An exposed β-strand poses a double chemical problem: its backbone groups need hydrogen-bond partners once water is displaced, and the side chains around it need a surface of matching shape and polarity. Such a strand lay beside a helix in the target, a CdiI immunity protein domain-containing protein from Rhodospirillales.

Target sequence: MTDQEQNPDLDKDVDMRGIYRDHHHRLRASPDTFPVVLADFLETDVSEHSSWCEELLAGLERARRGESFIATGNIYEVMADPVMVEIKNGYDDALEPLRLPLRDLERALLAWLRAIE

Starting minibinder, 92 residues: MAKKEKKVPLEELVKAAQEVVEEYKESGEDSIEALVTAEYEDGSEVEINMKASKDGLPHIMISFKNEEDLLDVLGVFGKNFLKELKKRFKKR

The two are predicted to dock like this:
């Protein structure tokens, strides 16, 4: 349980359950493990864009320190404050956003980043 | 244009970000990373960090020093700002 790098959460305690590659080698997030909106966000907006995944993680780190951000990719808009994040379909304002604790998105992105590698 | 930093009055933030996108499209570069900063009258700042590549839709993050600034800027930008910037990446 000793930190081994500047980002100790990246490698050792990452929970990879529900993240897999299908037979076409596409990275997937199981809806049995992740809320449907989060699974789709990971597959479509983050996909295998490791630099974007890293930017989102950096934004979440800054949000824990009191900052905030709004981010957008292919389909989804992400808003973050120190405690909560909101993932919203940017094409349909009538769809209900997913709201989850900031740390839950952080853990999902860390797992997803590792799976890209 | 990548990693260029600009400071503008808050009311010009949207226009400045749009100009950065247009300059990127004319530059012939494969990717952009740009930082545009707006200042409030009290010296606090709002930053737009934009990343885009030729092979994908733009990924845009707008960062705020605190939640109050986020709420204030939403009053200026409106919800359509991000959508408008993404549309500009597709135009010539």
């Amino acid at each position: 349980m000793t930190d081994q790098e500047q980002n100790p959460d990246l490698d050792k305690d990452v929970d990879m359950r529900g993240i897999y590659r299908d037979h076409h080698h596409r990275l997937r997030a199981s809806p049995d493990t992740f809320p449907v909106v989060l699974a789709d966000f990971l597959e479509t907006d983050v996909s295998e864009h490791s630099s974007w995944c890293e930017e989102l993680l950096a934004g979440l780190e800054r949000a824990r320190r009191g900052e905030s951000f709004i981010a957008t990719g292919n389909i989804y808009e992400v808003m973050a404050d120190p405690v909560m994040v909101e993932i919203k379909n940017g094409y349909d304002d009538a769809l209900e956003p997913l709201r989850l604790p900031l740390r839950d998105l952080e853990r999902a992105l860390l797992a997803w980043l590792r799976a890209i590698e | 244009m990548a990693k260029k930093e600009k400071k503008v009055p808050l009311e010009e933030l949207v226009k400045a970000a749009q100009e950065v996108v247009e300059e990127y499209k004319e530059s012939g570069e494969d990717s952009i990373e740009a930082l545009v900063t707006a200042e409030y009258e009290d010296g606090s700042e709002v930053e737009i960090n934009m990343k885009a590549s030729k092979d994908g839709l733009p990924h845009i993050m707008i960062s705020f020093k605190n939640e109050e600034d986020l709420l204030d800027v939403l009053g200026v930008f409106g919800k359509n700002f991000l959508k408008e910037l993404k549309k500009r990446f597709k135009k010539r």

All structures and binding outcomes here were predictions drawn from modelled interfaces, and none was measured.

Initially, binder Ile60, Ile62 and Phe64, on the fourth strand, paired backbone to backbone with target Thr72, Ile70 and Ser68. The intervening binder residues, His59 and Met61, reached target Trp52, while the binder's second and third helices met target Ile70 and Thr72. Each mutant was made from, and compared with, the best design so far, called the template.

The mutations p.His59Glu/p.Asn66His/p.Lys86Thr were predicted to destabilize the complex greatly. Binder His59 had hydrogen-bonded to the backbone of target Asp45, and binder Lys86 to target Thr72 and Gly73, whereas loop residue Asn66 only grazed the target. The mutant could not be placed reliably. Added negative charge may have suited this acidic target poorly, but no single mutation could be blamed.

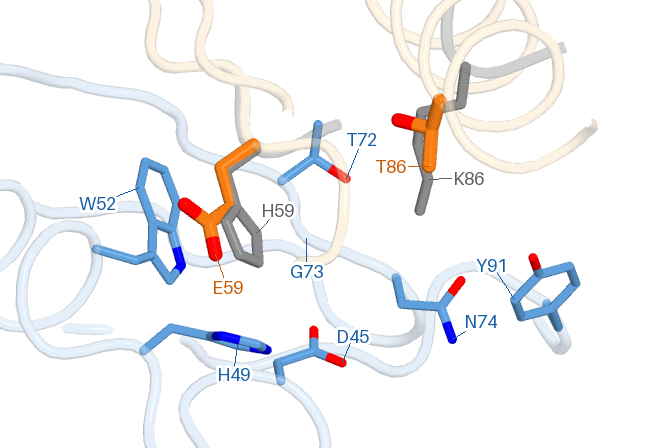
The p.His59Glu/p.Lys86Thr sites with target Asp45, Trp52 and Thr72, showing old side chains in gray, new ones in orange and target residues in blue. These views use one predicted model apiece and draw its polar contacts as dashes; some don't hold up in repeat predictions, and the text doesn't count them.

With p.Leu35Glu/p.Glu67Lys, predicted affinity fell sharply. Binder position 35, on the second strand, made no lasting target contact, and replacing Glu67 on the second helix removed a like charge near target Asp81. Despite that apparent relief, binder Leu70 lost target Ser68 and binder Leu74 lost target Ile70. Glutamate at 35 may have disturbed the binder's own fold.

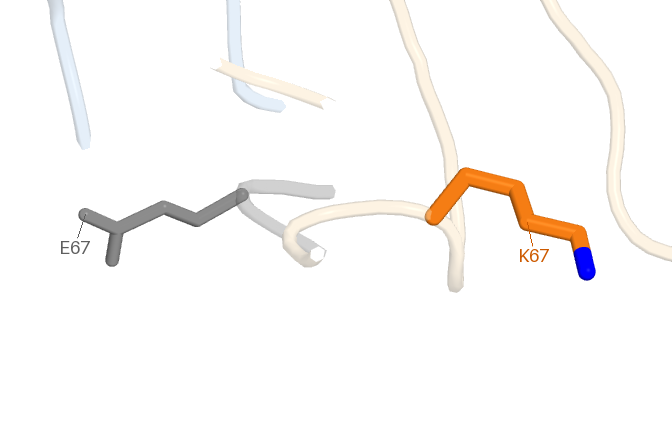
The p.Glu67Lys site, with the old binder laid onto the new pose and no target residue close enough to draw.

When p.Leu57Asp/p.Leu70Met/p.Lys90Arg entered the binder, predicted affinity rose. On the second helix, Met70 kept leucine's contacts with target Ser68 and Ile70 and added Phe69 and Met79, plausibly because its unbranched chain reached farther. Binder Arg90, on the third helix, gained a hydrogen bond to target Tyr91, and binder loop position 57 still lay against target Asn74. Their shares were not separable, and all three passed into the new template.

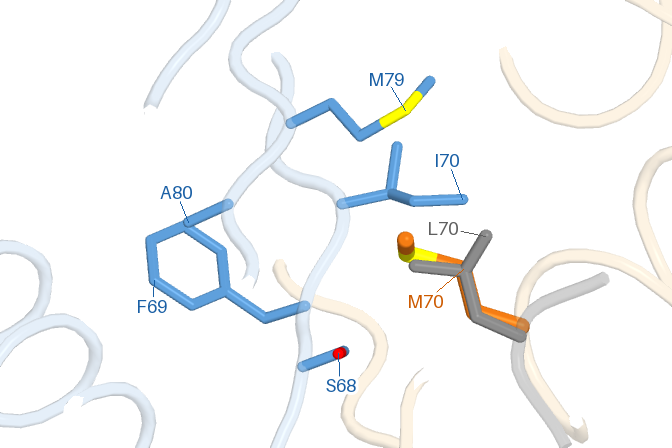
The p.Leu70Met site with target Ser68, Phe69, Ile70 and Met79.

The pair p.Met70Pro/p.Leu74Gly destabilized the modelled complex. Both original side chains had covered target Ile70; now binder Pro70 merely brushed target Ser68, and binder Gly74 scarcely reached target Ile70. Proline and glycine offer less nonpolar surface and tend to weaken helices, and either effect could have contributed.

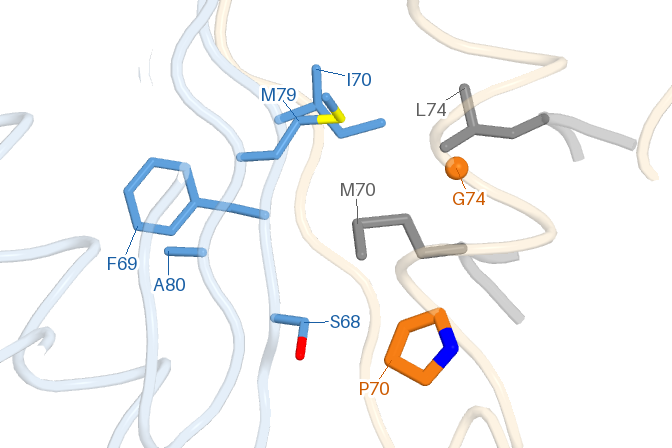
The p.Met70Pro/p.Leu74Gly sites with target Ser68, Ile70 and Met79.

Through p.Ile60Glu/p.Phe64Thr, predicted affinity dropped steeply. Besides pairing through their backbones, binder Ile60 had rested on target Thr72 and binder Phe64 on target Ile70. No dependable arrangement emerged for the mutant. Polar residues can make the same backbone bonds, so the loss suggested that hydrophobic side chains helped hold this strand in place.

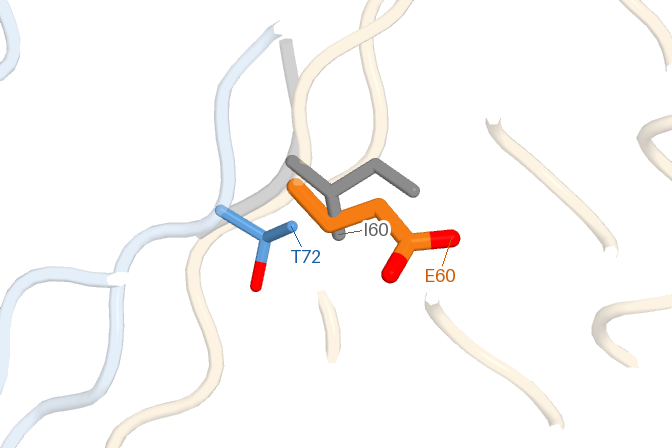
The p.Ile60Glu site with target Thr72.

The mutations p.Lys65Asn/p.Lys86Trp left predicted stability about unchanged. Binder loop position 65 remained peripheral. Binder Trp86 lay across target Thr72, Gly73 and Asn74 and kept the hydrogen bond to the Gly73 backbone, although binder Leu82 lost target Thr72. A positive charge at 86 therefore seemed dispensable in this setting. The template was retained.

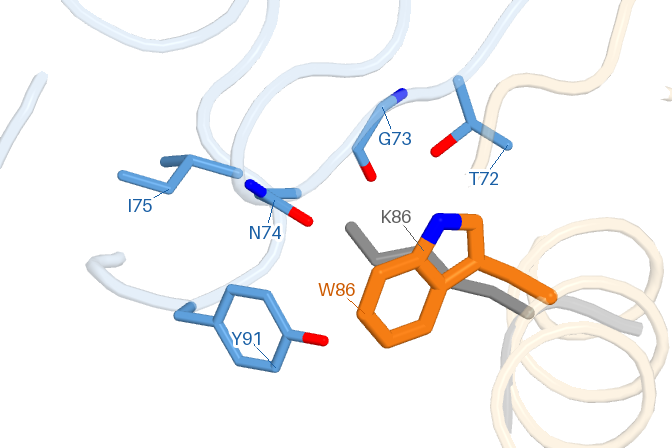
The p.Lys86Trp site with target Thr72, Gly73, Asn74 and Tyr91.

Introducing p.Lys65Arg/p.Met70Tyr greatly lowered predicted affinity. Binder Arg65 hardly met the target. Binder Tyr70 still touched target Ile70 and hydrogen-bonded to target Glu77, but gave up methionine's contacts with Ser68, Phe69 and Met79. The salt bridge from binder Lys83 to target Asp93 also disappeared. The rigid ring probably could not occupy the space that methionine had filled.

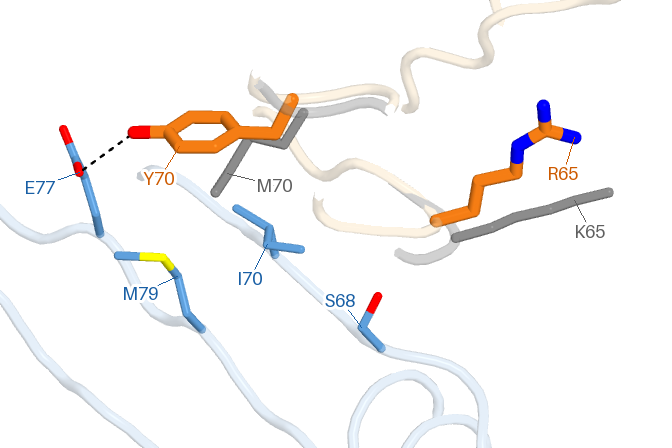
The p.Lys65Arg/p.Met70Tyr sites with target Ile70, Glu77 and Met79, the old binder laid onto the new pose.

The combination p.Ile62Met/p.Met70Thr/p.Lys79Asn strongly destabilized the modelled complex. Binder Ile62 had paired with the backbone of target Ile70, and binder loop residue Lys79 had made no persistent contact. Short, β-branched threonine was a plausible liability where methionine had reached target Met79, but the mutant's placement was too uncertain to establish a cause.

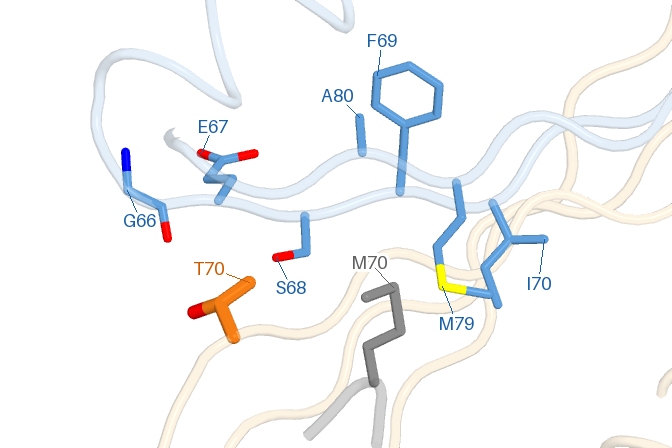
The p.Met70Thr site with target Ser68, Ile70 and Met79, the mutant laid onto the template's pose.

With p.Ile60Val/p.Met61Ile, predicted affinity fell. Binder Val60 preserved the pairing and packing with target Thr72, and binder Ile61 kept target Trp52, Glu55, Phe69 and Ala71 but not Leu56. Binder Asp55 and Asp57 gained hydrogen bonds, yet binder Met70 lost target Met79 and binder Leu82 lost target Thr72. Even conservative strand changes apparently altered how the helices sat.

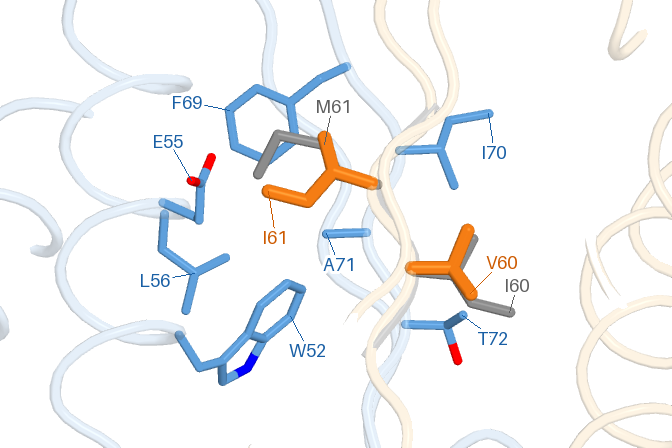
The p.Ile60Val/p.Met61Ile sites with target Trp52, Leu56, Phe69 and Thr72.

When p.Asp57Thr/p.Phe64Asn was introduced, predicted affinity fell far. Binder Thr57 drew back from target Asn74. Binder Asn64 kept its backbone bond to target Ser68 but no longer covered target Ile70, and binder Asp55 lost target His49. Backbone pairing alone seemed unable to replace the phenyl ring, though position 57 may have shared the cost.

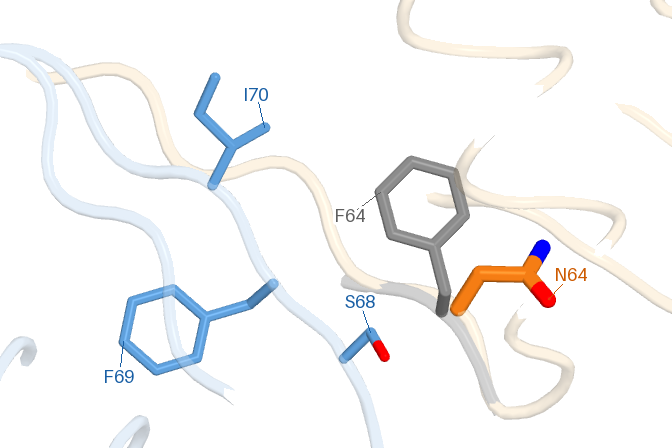
The p.Phe64Asn site with target Ser68, Phe69 and Ile70.

The mutations p.Asp57Pro/p.His59Leu/p.Met61Asp were predicted to destabilize the complex severely, and yielded no trustworthy geometry. Binder Asp57 had touched target Asn74, and binder His59 had met target His49 and Trp52. Binder Met61 had nestled among target Trp52, Leu56, Phe69 and Ala71, where burying a carboxylate would be costly. That was a likely cause, though not an isolated one.

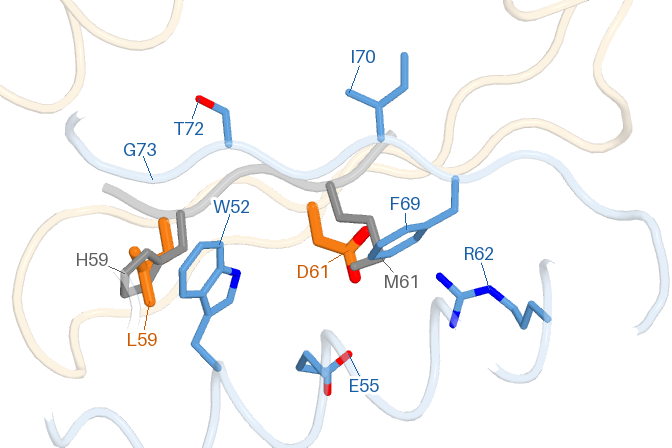
The p.His59Leu/p.Met61Asp sites with target Trp52, Glu55 and Phe69.

With p.His59Trp/p.Ile62Phe, predicted affinity held about steady, and the template stayed. Binder Trp59 gave up target His49 and the hydrogen bond to target Asp45, but lay against target Trp52 and Glu55, its broader ring perhaps compensating. Binder Phe62 made the same backbone bond to target Ile70 as isoleucine had.

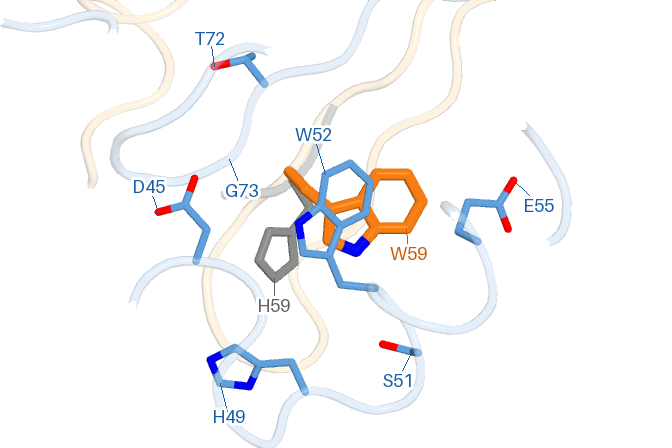
The p.His59Trp site with target Asp45, His49, Trp52 and Glu55.

Putting p.Phe64Arg/p.Asn66Gln into the binder lowered predicted affinity. Binder position 66 stayed marginal. Binder Arg64 paired with target Ser68 but, like asparagine before it, did not pack against target Ile70, and binder Asp55 again lost target His49. The recurrence pointed to a preference for a hydrophobic side chain at 64.

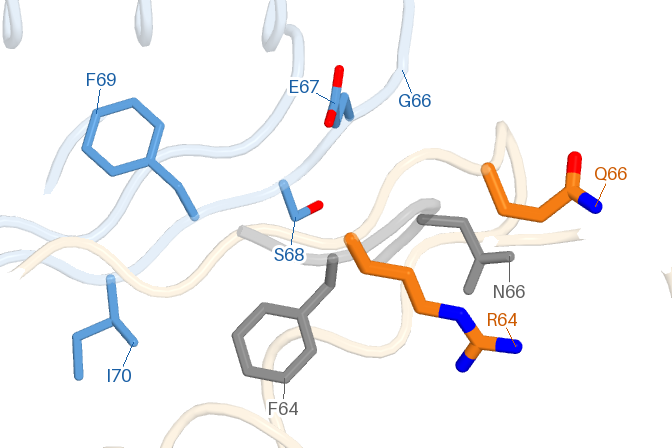
The p.Phe64Arg/p.Asn66Gln sites with target Gly66, Ser68 and Ile70.

The pair p.Met61Phe/p.Ser63Tyr stabilized the modelled complex and gave a new template. Binder Phe61 met the same target residues as methionine. Farther along the strand, where serine had made only glancing contact, Tyr63 covered target Gly59, Arg62 and Phe69, and binder Glu47 gained a salt bridge to that arginine. A helix glycine leaves room for a ring, so tyrosine plausibly filled a hollow, although its effect was not tested alone.

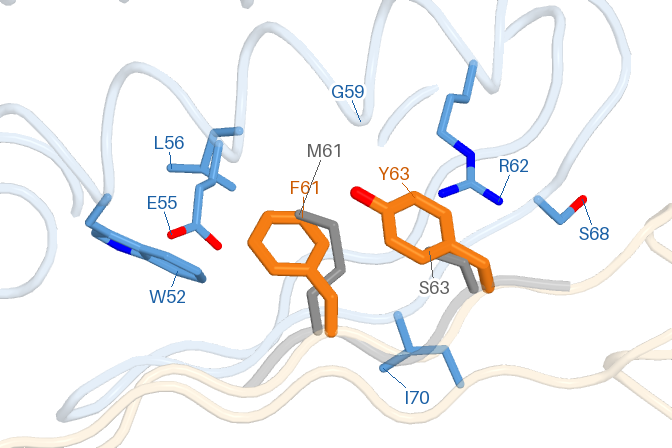
The p.Met61Phe/p.Ser63Tyr sites with target Trp52, Leu56, Gly59 and Arg62.

Through p.Phe61Met/p.Ile62Ala, predicted affinity rose, and this mutant became the template. The restored binder Met61 touched target Trp52, Glu55, Phe69 and Ala71, though not Leu56, while binder Ala62 kept the backbone bond to target Ile70. These contacts did not explain the gain, but position 62 evidently needed no large side chain.

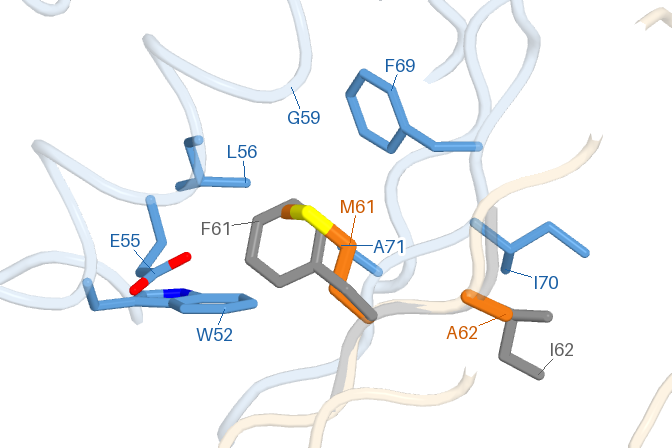
The p.Phe61Met/p.Ile62Ala sites with target Trp52, Phe69, Ile70 and Ala71.

When p.Lys51Met/p.Lys86Gln was introduced, predicted affinity declined. On the binder's third strand, Met51 exchanged a salt bridge to target Glu55 for packing against Ser51, Trp52 and Glu55, and binder Glu33 now lay near that same acid. Binder Gln86 kept the bond to target Gly73 but lost those to Asn74 and Tyr91. Uncompensated charge, lost hydrogen bonds or both could have been responsible.

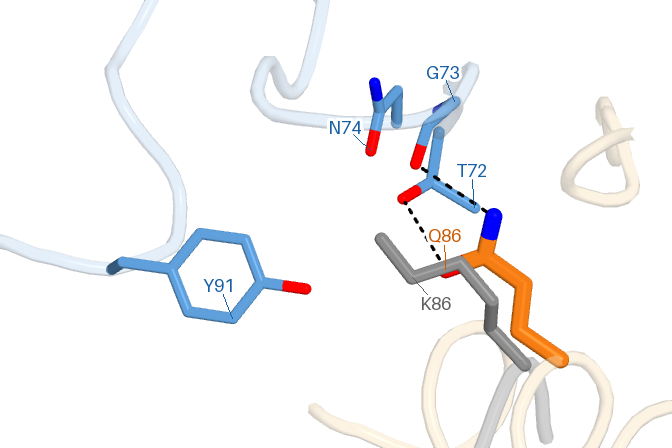
The p.Lys86Gln site with target Gly73, Asn74 and Tyr91.

The mutations p.Asp57Pro/p.Tyr63Asp left the modelled complex about as stable, and were not kept. Binder Pro57 still touched target Asn74. Binder Asp63 traded the ring's packing for a salt bridge to target Arg62, while binder Glu47 lost its own. This patch thus appeared to accept either aromatic cover or a complementary charge.

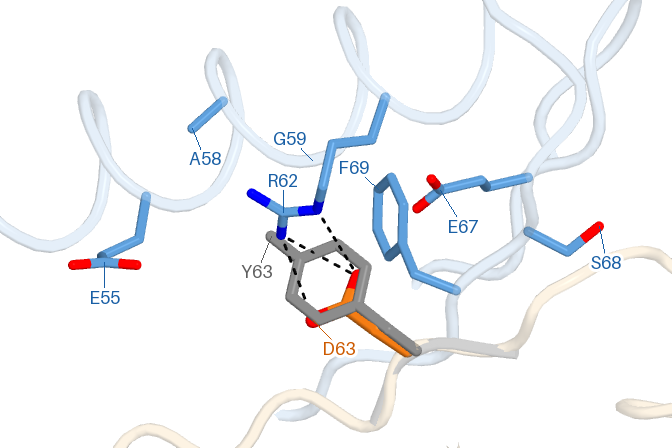
The p.Tyr63Asp site with target Gly59, Arg62 and Phe69.

With p.Lys65Arg/p.Leu82Arg, predicted affinity fell sharply. Binder position 65 remained at the fringe. On the third helix, Leu82 had covered target Ile70 and Thr72; arginine kept the former and formed a salt bridge to target Glu77, but both it and binder Ile60 lost target Thr72. The new ion pair probably failed to repay the disruption of nonpolar packing.

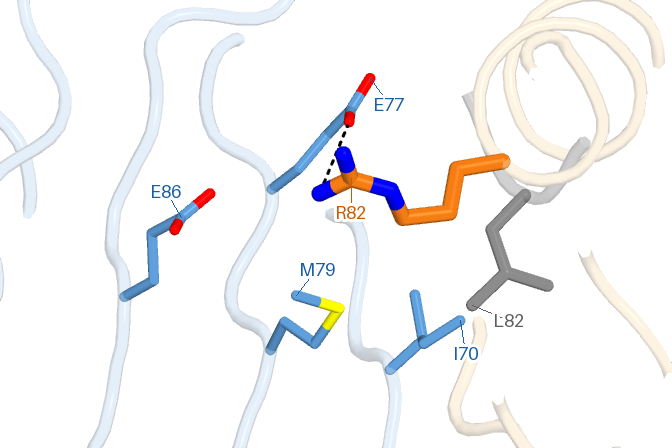
The p.Leu82Arg site with target Ile70, Glu77 and Met79, the old binder laid onto the new pose.

The best design overall carried p.Leu57Asp/p.Ile62Ala/p.Ser63Tyr/p.Leu70Met/p.Lys90Arg. It was predicted to bind far better than the starting design, through a confidently modelled interface.

Final sequence: MAKKEKKVPLEELVKAAQEVVEEYKESGEDSIEALVTAEYEDGSEVEINMKASKDGDPHIMAYFKNEEDMLDVLGVFGKNFLKELKKRFRKR

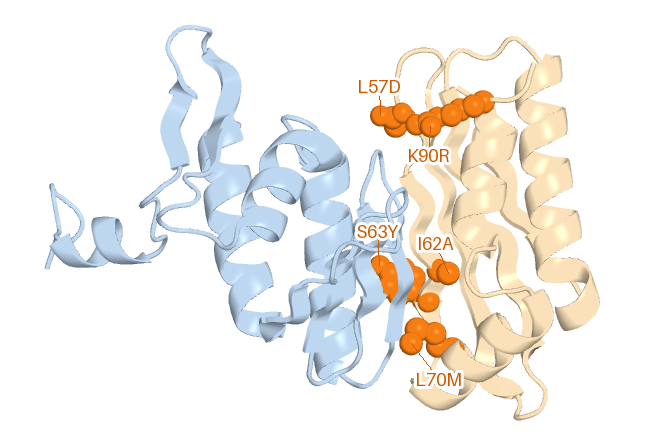
The whole final complex, with the target pale blue, the binder pale orange and side chains that differ from the start as orange spheres.

The predictions favored a binder that paired positions 60, 62 and 64 with the backbone of target Thr72, Ile70 and Ser68, and packed on both faces of the shared sheet. On one face, hydrophobic binder Ile60, Phe64, Leu74 and Leu82 covered target Ile70 and Thr72, and flexible binder Met70 extended to target Met79, while alanine sufficed at 62. On the other, the models favored methionine or phenylalanine at binder position 61 against target Trp52 and Phe69, histidine or tryptophan at 59, and tyrosine or aspartate at 63 opposite target Arg62.

At the rim, they favored binder Lys51 opposite target Glu55, and hydrogen-bond donors at binder positions 86 and 90 for the target's Gly73 backbone and Tyr91. Because mutations came in groups, the cautions remained inferences: avoid charged or small polar residues at binder positions 60, 61, 64 and 82, helix breakers at 70 and 74, and a short or bulky replacement for Met70. New polar contacts with target Glu77 did not pay in the models when they came at the expense of this packing.